User: The target is the DUF6894 domain-containing protein from Alphaproteobacteria.

Target sequence: MPRYYFRLTDGKQVFNNHKGIDLAGPAAAREDAVAFARSLAQGAVMPGFNWSGWLVSITDEHGRQVDEVPIDAVG

Starting nanobody, numbered sequentially along the chain: QVQLVESGGGVVQPGRSLRLSCAASGSLDNVLAMGWYRQAPGKQRELVASILVINDATNYADSVKGRFTISRDNSKNTMYLQMNSLKPEDTAVYYCYAADLIESEERALGTKNYWGQGTQVTVSS

Structure prediction before any mutation:
């Protein structure tokens, strides 16, 4: 299975998931990023926080960007 | 695993100050956020303040803005809540929490919250 890496970022600061996650492909990676972004938008980590400008970014095992999910676009 | 140990609670008169501390230990590399909730008798647990670990961005409940300040000491893995101008309605058990990013080969990316045991704050006239 391909490995995907997820980053939480506001364009200046980056929080990395360094382990990565083995997923079937880019569509599965996007689904996971959307689910995570939705949980953040609904207050899972910082209730009431304004996530405007924050993204869940996906890269593949070669460092190429696969997708980006704005947190404020899913909620 | 993240372990959280709270301290600094007590009984104080209205208008006084307290400082709560939350010492964190264990596997902290993936902690995204820390903060404080409180629960008064007969009420639901409510957010008081939170802080993002990566950039120290903060969020406060409206009822505490301007009176409470959350901060961190990165060198000690300790989070603080400075509580000024305390009111009787601030009486509650205060819980610190840490939100950890779960990394798993079998799981989608998610979060898990860890909680301290709570410290009582009583503001009595």
């Amino acid at each position: 299975m391909p490995r995907y890496y997820f980053r939480l970022t506001d364009g200046k600061q980056v929080f990395n998931n360094h382990k990565g996650i083995d997923l079937a492909g880019p569509a599965a990676a996007r689904e996971d990023a959307v689910a995570f972004a939705r949980s953040l938008a609904q207050g899972a980590v910082m209730p009431g926080f304004n996530w405007s400008g924050w993204l869940v970014s996906i890269t593949d095992e070669h460092g190429r960007q696969v997708d980006e999910v704005p947190i404020d676009a899913v909620g | 695993q993240v372990q959280l140990v709270e301290s600094g609670g007590g009984v104080v008169q209205p208008g006084r100050s307290l400082r709560l501390s939350c010492a964190a230990s264990g596997s902290l590399d993936n902690v995204l956020a820390m903060g404080w909730y409180r629960q008064a008798p007969g009420k639901q647990r409510e957010l008081v303040a939170s802080i993002l670990v990566i950039n120290d961005a903060t969020n406060y409940a409206d009822s505490v803005k301007g009176r409470f300040t959350i901060s961190r000491d990165n060198s000690k893995n300790t989070m603080y809540l400075q509580m000024n101008s305390l009111k009787p309605e601030d009486t509650a058990v205060y819980y610190c929490y840490a939100a950890d990013l779960i990394e798993s080969e079998e799981r989608a990316l998610g979060t898990k919250n860890y909680w301290g045991q709570g410290t009582q704050v009583t503001v009595s006239s």

Advisor: Every structure and binding outcome here is a prediction from a modeled interface, not a measurement.

User: What does the binder mutation G110->L do in the first round?

Advisor: Predicted binding is about the same, so the starting design stays. This CDR3 glycine grazes target F36, and leucine finds no lasting contact despite its size.

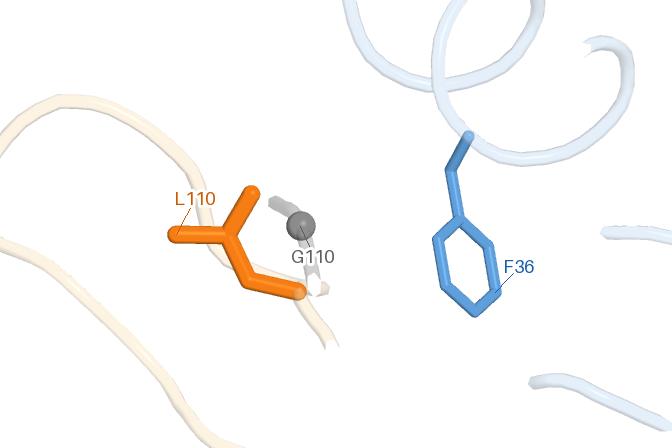
G110->L near target F36, with the old residue gray, the new one orange and target residues blue. Only one of the repeated predictions is pictured each time, with dashes for its possible hydrogen bonds; some don't hold up in repeat predictions, and the text doesn't count them.

User: What about I54->L, L101->I, E103->Q and L109->F together?

Advisor: They give a better predicted binder, now the best design so far. In CDR2, L54 adds target W54 to its contacts. In CDR3, I101 and F109 keep their aromatic partners, while Q103 hydrogen-bonds to the target backbone at G20 instead of K19. No single mutation can take the credit.

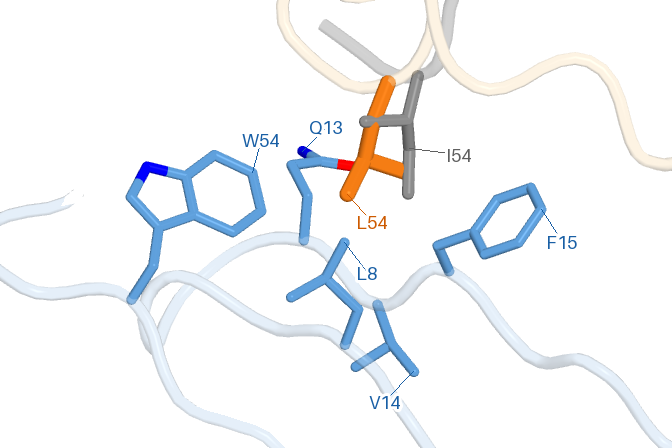
I54->L with target L8, Q13, V14, F15 and W54.

User: How does Y97->I fare?

Advisor: It is predicted to weaken binding and is dropped. The CDR3 tyrosine hydrogen-bonds to the backbone of target V45, whereas isoleucine can only rest against that residue. Binder Y37 gains a bond to the target's A44 backbone, apparently without making up the loss.

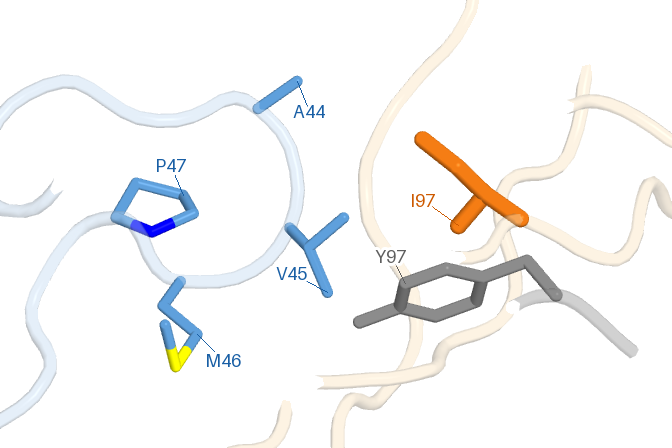
Y97->I beside target A44, V45, M46 and P47.

User: And N30->V, T58->P and E105->I?

Advisor: The result is a poorer predicted binder, so it is set aside. V30 in CDR1 gains contact with target F15, P58 loses faint contacts, and I105 still skims target I21. The contacts don't explain the decline, though proline might strain CDR2.

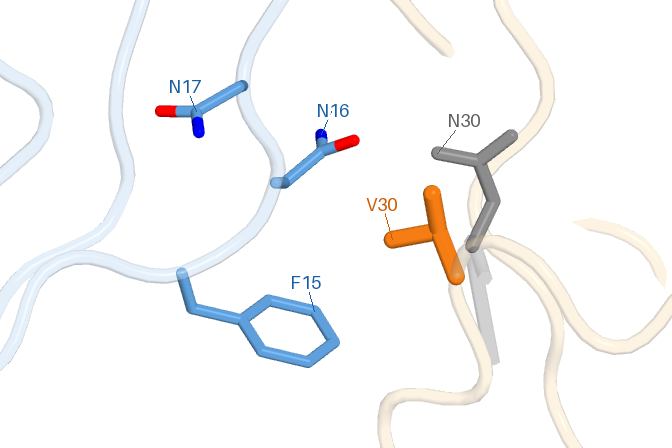
N30->V near target F15, N16 and N17.

User: What happens with L54->I, E105->R and F109->L?

Advisor: Predicted binding hardly moves, and the best design so far stands. Binder residue 54 loses target W54, R105 has no stable partner, and L109 meets target F6 and F36 as phenylalanine does.

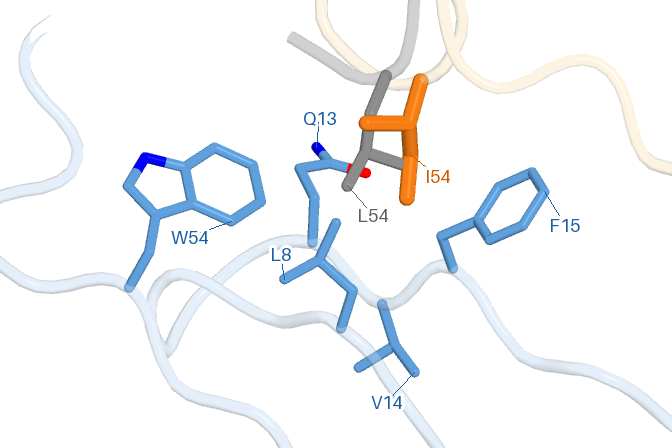
L54->I with target L8, Q13, V14, F15 and W54.

User: What about L54->V alone?

Advisor: It leaves predicted binding essentially level and is not kept. The shorter valine retains target Q13 but loses V14, F15 and W54, suggesting that this position tolerates less burial.

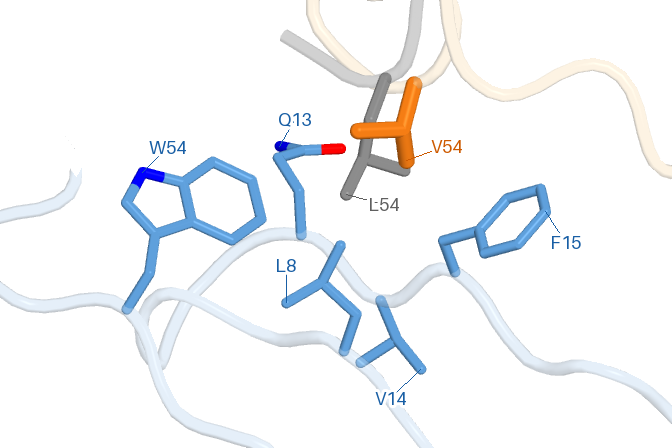
L54->V with target L8, Q13, V14, F15 and W54.

User: How do L32->V, Y97->G and F109->L compare?

Advisor: Together they are predicted to weaken binding and are discarded. L32 in CDR1 nestles against target L8, F15 and V45, which valine no longer holds. G97 gives up the bond to target V45, while L109 keeps target F6 and F36. Trimming side chains plausibly leaves this hydrophobic surface poorly covered.

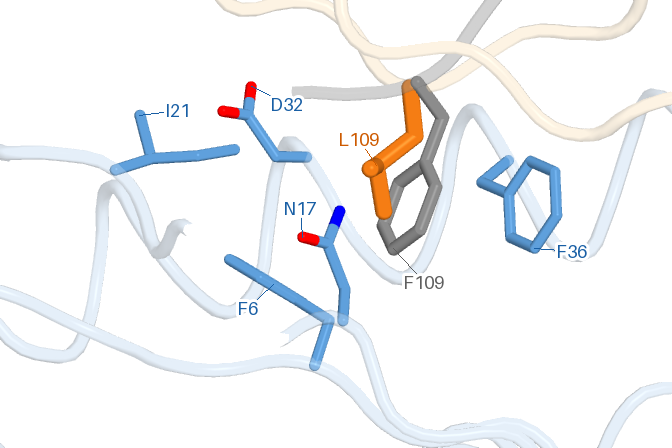
F109->L among target F6, N17, I21, D32 and F36.

User: What comes of N55->D, Y97->R and A99->P?

Advisor: This is a far poorer predicted binder and is not kept. In CDR2, D55 loses asparagine's hydrogen bond to target D10 and its contact with target W54. R97 and P99 preserve their positions' contacts with target V45. Repulsion between binder D55 and target D10 is possible, but this round cannot isolate it.

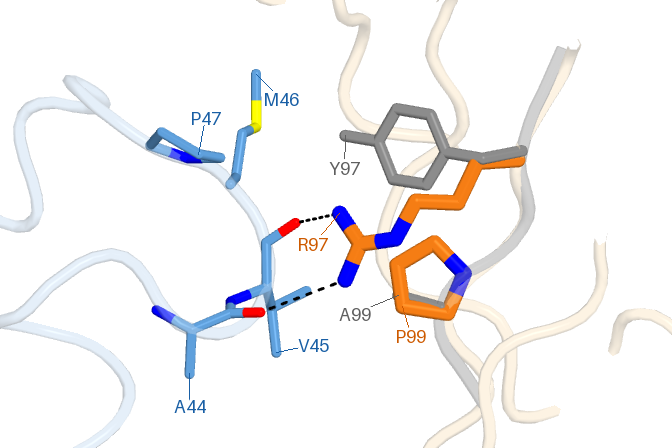
Y97->R and A99->P beside target A44, V45, M46 and P47.

User: And N113->I?

Advisor: It is predicted to strengthen binding and is carried forward. Both side chains at this CDR3 position only brush target A44, so direct contact doesn't explain the gain. The effect may be indirect, as binder N59 picks up target G48 and binder Q103 picks up target K19.

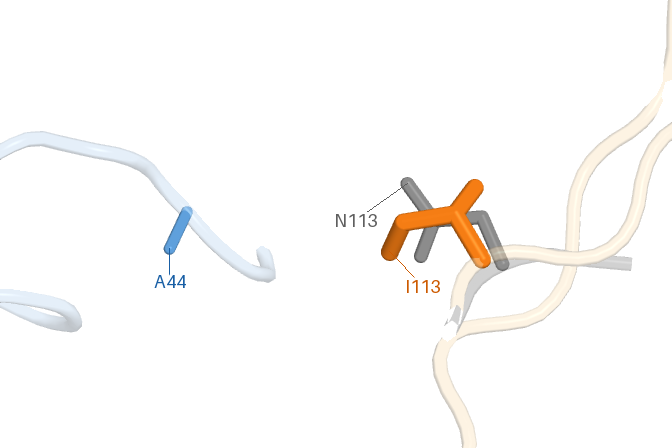
N113->I near target A44.

User: What do I51->L, Y97->H and T111->A do?

Advisor: Predicted binding weakens sharply, and they are dropped. Binder positions 51 and 111 make marginal contact before and after. The shorter H97 loses the backbone bond to target V45, and binder F109 loses target F15. Either loss could contribute.

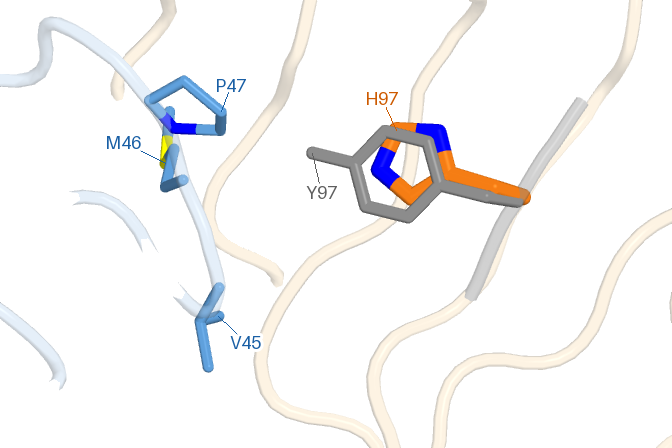
Y97->H beside target V45, M46 and P47.

User: How about D56->G, A57->S and G110->E?

Advisor: They make a better predicted binder, which becomes the best design so far. S57 in CDR2 lies against target F49 as alanine does, and binder positions 56 and 110 have no lasting contact either way. Binder L54 gains target Q13 and binder I101 gains target F36, so the loops may settle more favorably.

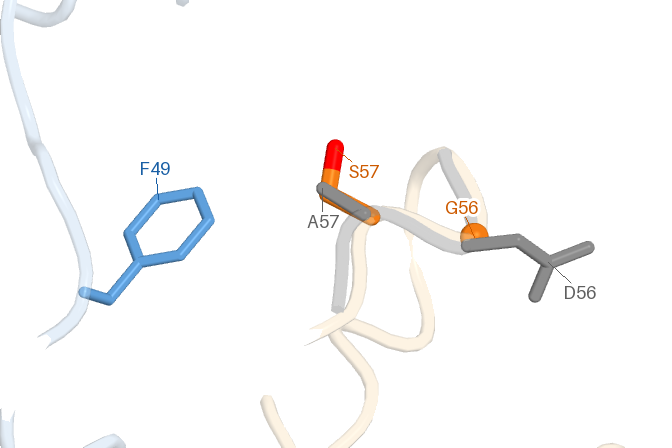
A57->S and D56->G near target F49.

User: What follows from L54->I, F109->M and E110->S?

Advisor: They are predicted to weaken binding greatly and are rejected. I54 loses target W54, M109 keeps target F6 and F36 but loses F15, and S110 only grazes target F36. Reduced contact with the target's aromatic rings is a plausible cause.

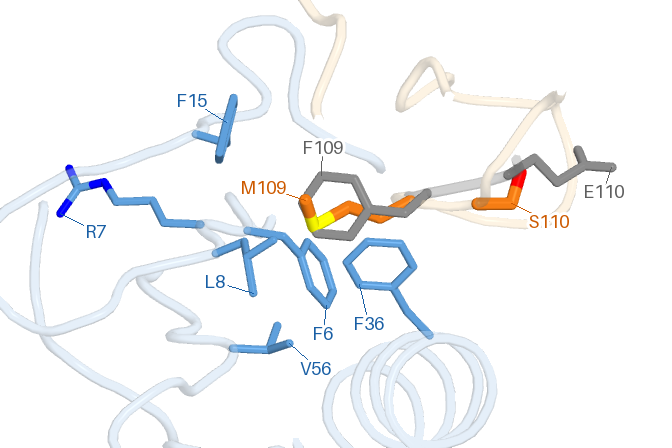
F109->M and E110->S among target F6, R7, L8, F15, F36 and V56.

User: And Q103->D by itself?

Advisor: It yields a much poorer predicted binder, so glutamine stays. Aspartate still touches target K19 but loses the hydrogen bond to the target's G20 backbone. Glutamine's longer reach and ability to donate a hydrogen bond seem to matter more than a negative charge near lysine.

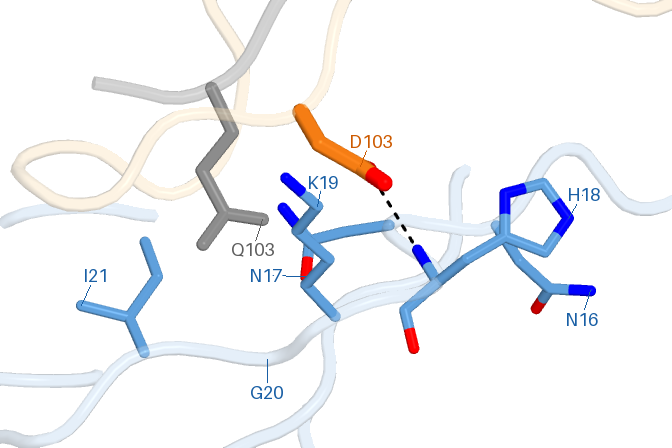
Q103->D along target N16, N17, H18, K19, G20 and I21.

User: What does Y97->L do?

Advisor: Predicted binding becomes far weaker, and tyrosine is retained. Leucine leans on target M46, but its side chain cannot bond to the target's V45 backbone. As with isoleucine, binder L32 also loses target V45, suggesting that tyrosine helps organize the neighboring contacts.

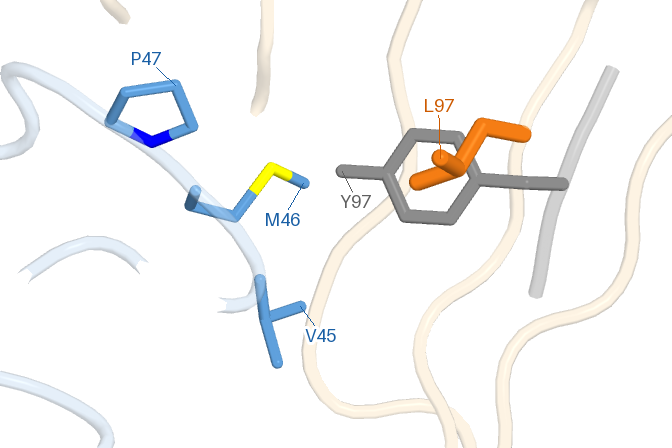
Y97->L beside target V45, M46 and P47.

User: What about L54->I, S57->A, Q103->E and I113->N?

Advisor: These returns to starting residues give a far poorer predicted binder and are not adopted. Binder positions 54, 57 and 113 keep their partners. E103 touches target H18 and K19 but lacks the G20 bond. That fits a need for glutamine's amide, although the other mutations may share responsibility.

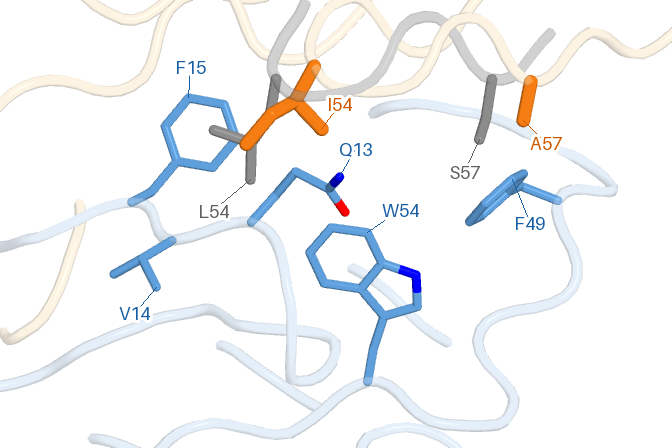
L54->I and S57->A with target Q13, V14, F15, F49 and W54.

User: How do N55->W, Y97->F, S104->V and T111->M fare?

Advisor: The set is predicted to weaken binding and is left behind. W55 spreads across target L8, D10, Q13, F15 and W54, hydrogen-bonding to D10. V104 has no stable contact, and M111 keeps target V45. F97 lacks the hydroxyl for the backbone bond to target V45, a loss that may outweigh tryptophan's added surface.

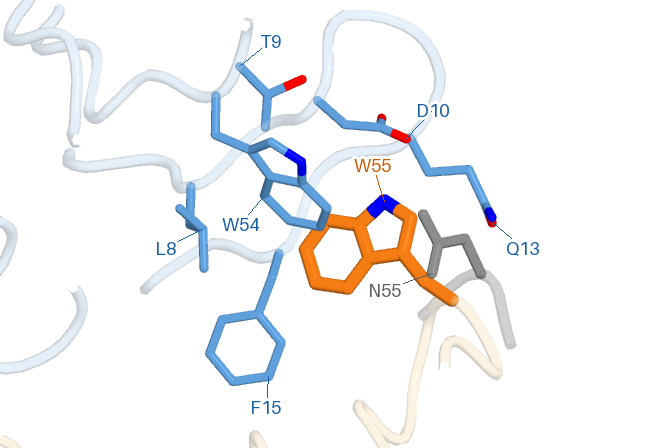
N55->W among target L8, T9, D10, Q13, F15 and W54.

User: And N30->R, V31->I, S50->Y and Y97->R?

Advisor: A poorer predicted binder results, so the best design so far stands. R30 bonds to the target backbone at F15, Y50 at P47 and F49, and R97 at A44 and V45, while I31 stays peripheral. However, binder L32 loses target L8 and V45, and binder S57 loses target F49. The bulkier residues may gain hydrogen bonds at the expense of existing packing.

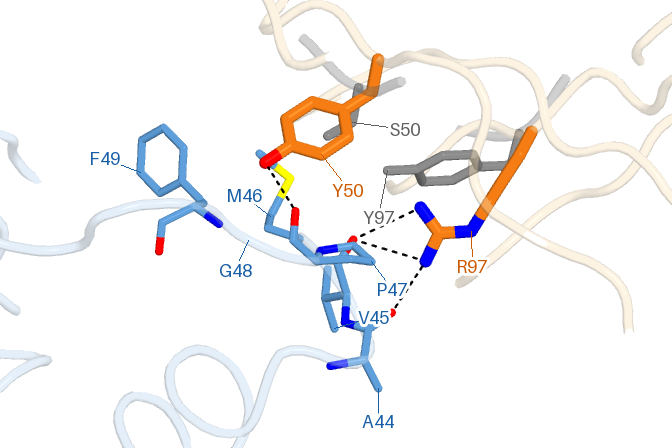
S50->Y and Y97->R along target A44, V45, M46, P47, G48 and F49.

User: What does F109->L do alone?

Advisor: It is predicted to weaken binding substantially, so phenylalanine stays. Leucine holds target F6 and F36 but loses F15, and a new salt bridge between binder R107 and target D32 does not compensate. The same mutation is part of the neutral fifth round, where F109 has no steady contact with target F15 to lose, so its cost probably depends on the surrounding design.

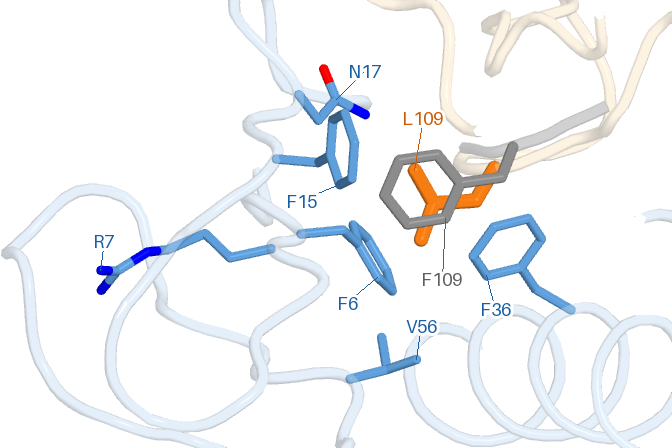
F109->L among target F6, R7, F15, N17, F36 and V56.

User: Which design is best overall, and what does this target want?

Advisor: The design from round eleven is best, carrying I54->L, D56->G, A57->S, L101->I, E103->Q, L109->F, G110->E and N113->I. It is a far better predicted binder than the start, with moderate confidence in its modeled interface.

Its sequence is: QVQLVESGGGVVQPGRSLRLSCAASGSLDNVLAMGWYRQAPGKQRELVASILVLNGSTNYADSVKGRFTISRDNSKNTMYLQMNSLKPEDTAVYYCYAADIIQSEERAFETKIYWGQGTQVTVSS

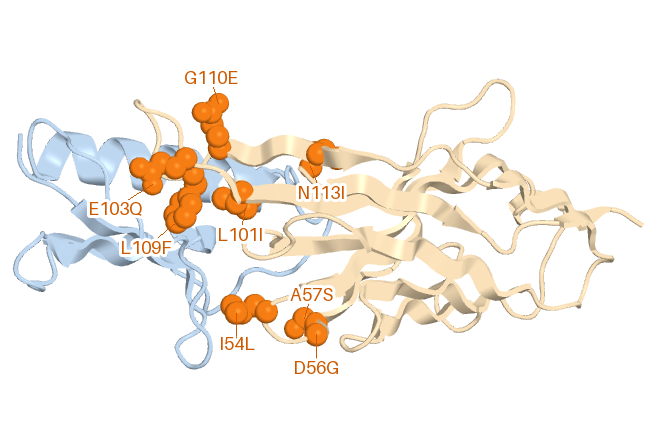
The final complex, with the target pale blue, the binder pale orange and side chains that differ from the start as orange spheres.

The predictions favor hydrophobic coverage combined with well-placed hydrogen bonds to the target backbone. In CDR3, that means phenylalanine at 109 against target F6, F15 and F36, tyrosine at 97 bonding to target V45, and glutamine at 103 bonding to target G20. Single mutations support each choice.

Around them, the models place binder L32 against target L8, F15 and V45, binder I101 against target F15 and F36, and binder L52 against target M46, F49 and W54, with binder N59 bonding to the target's P47 backbone. Isoleucine is favored over asparagine at binder position 113, while position 54 appears to tolerate a smaller aliphatic residue.

The predictions disfavor replacing binder Y97, putting an acid at 103 or removing the ring at 109. They also caution against adding bulk merely to gain contacts, since the designs with W55 or Y50 lose existing packing and are poorer predicted binders.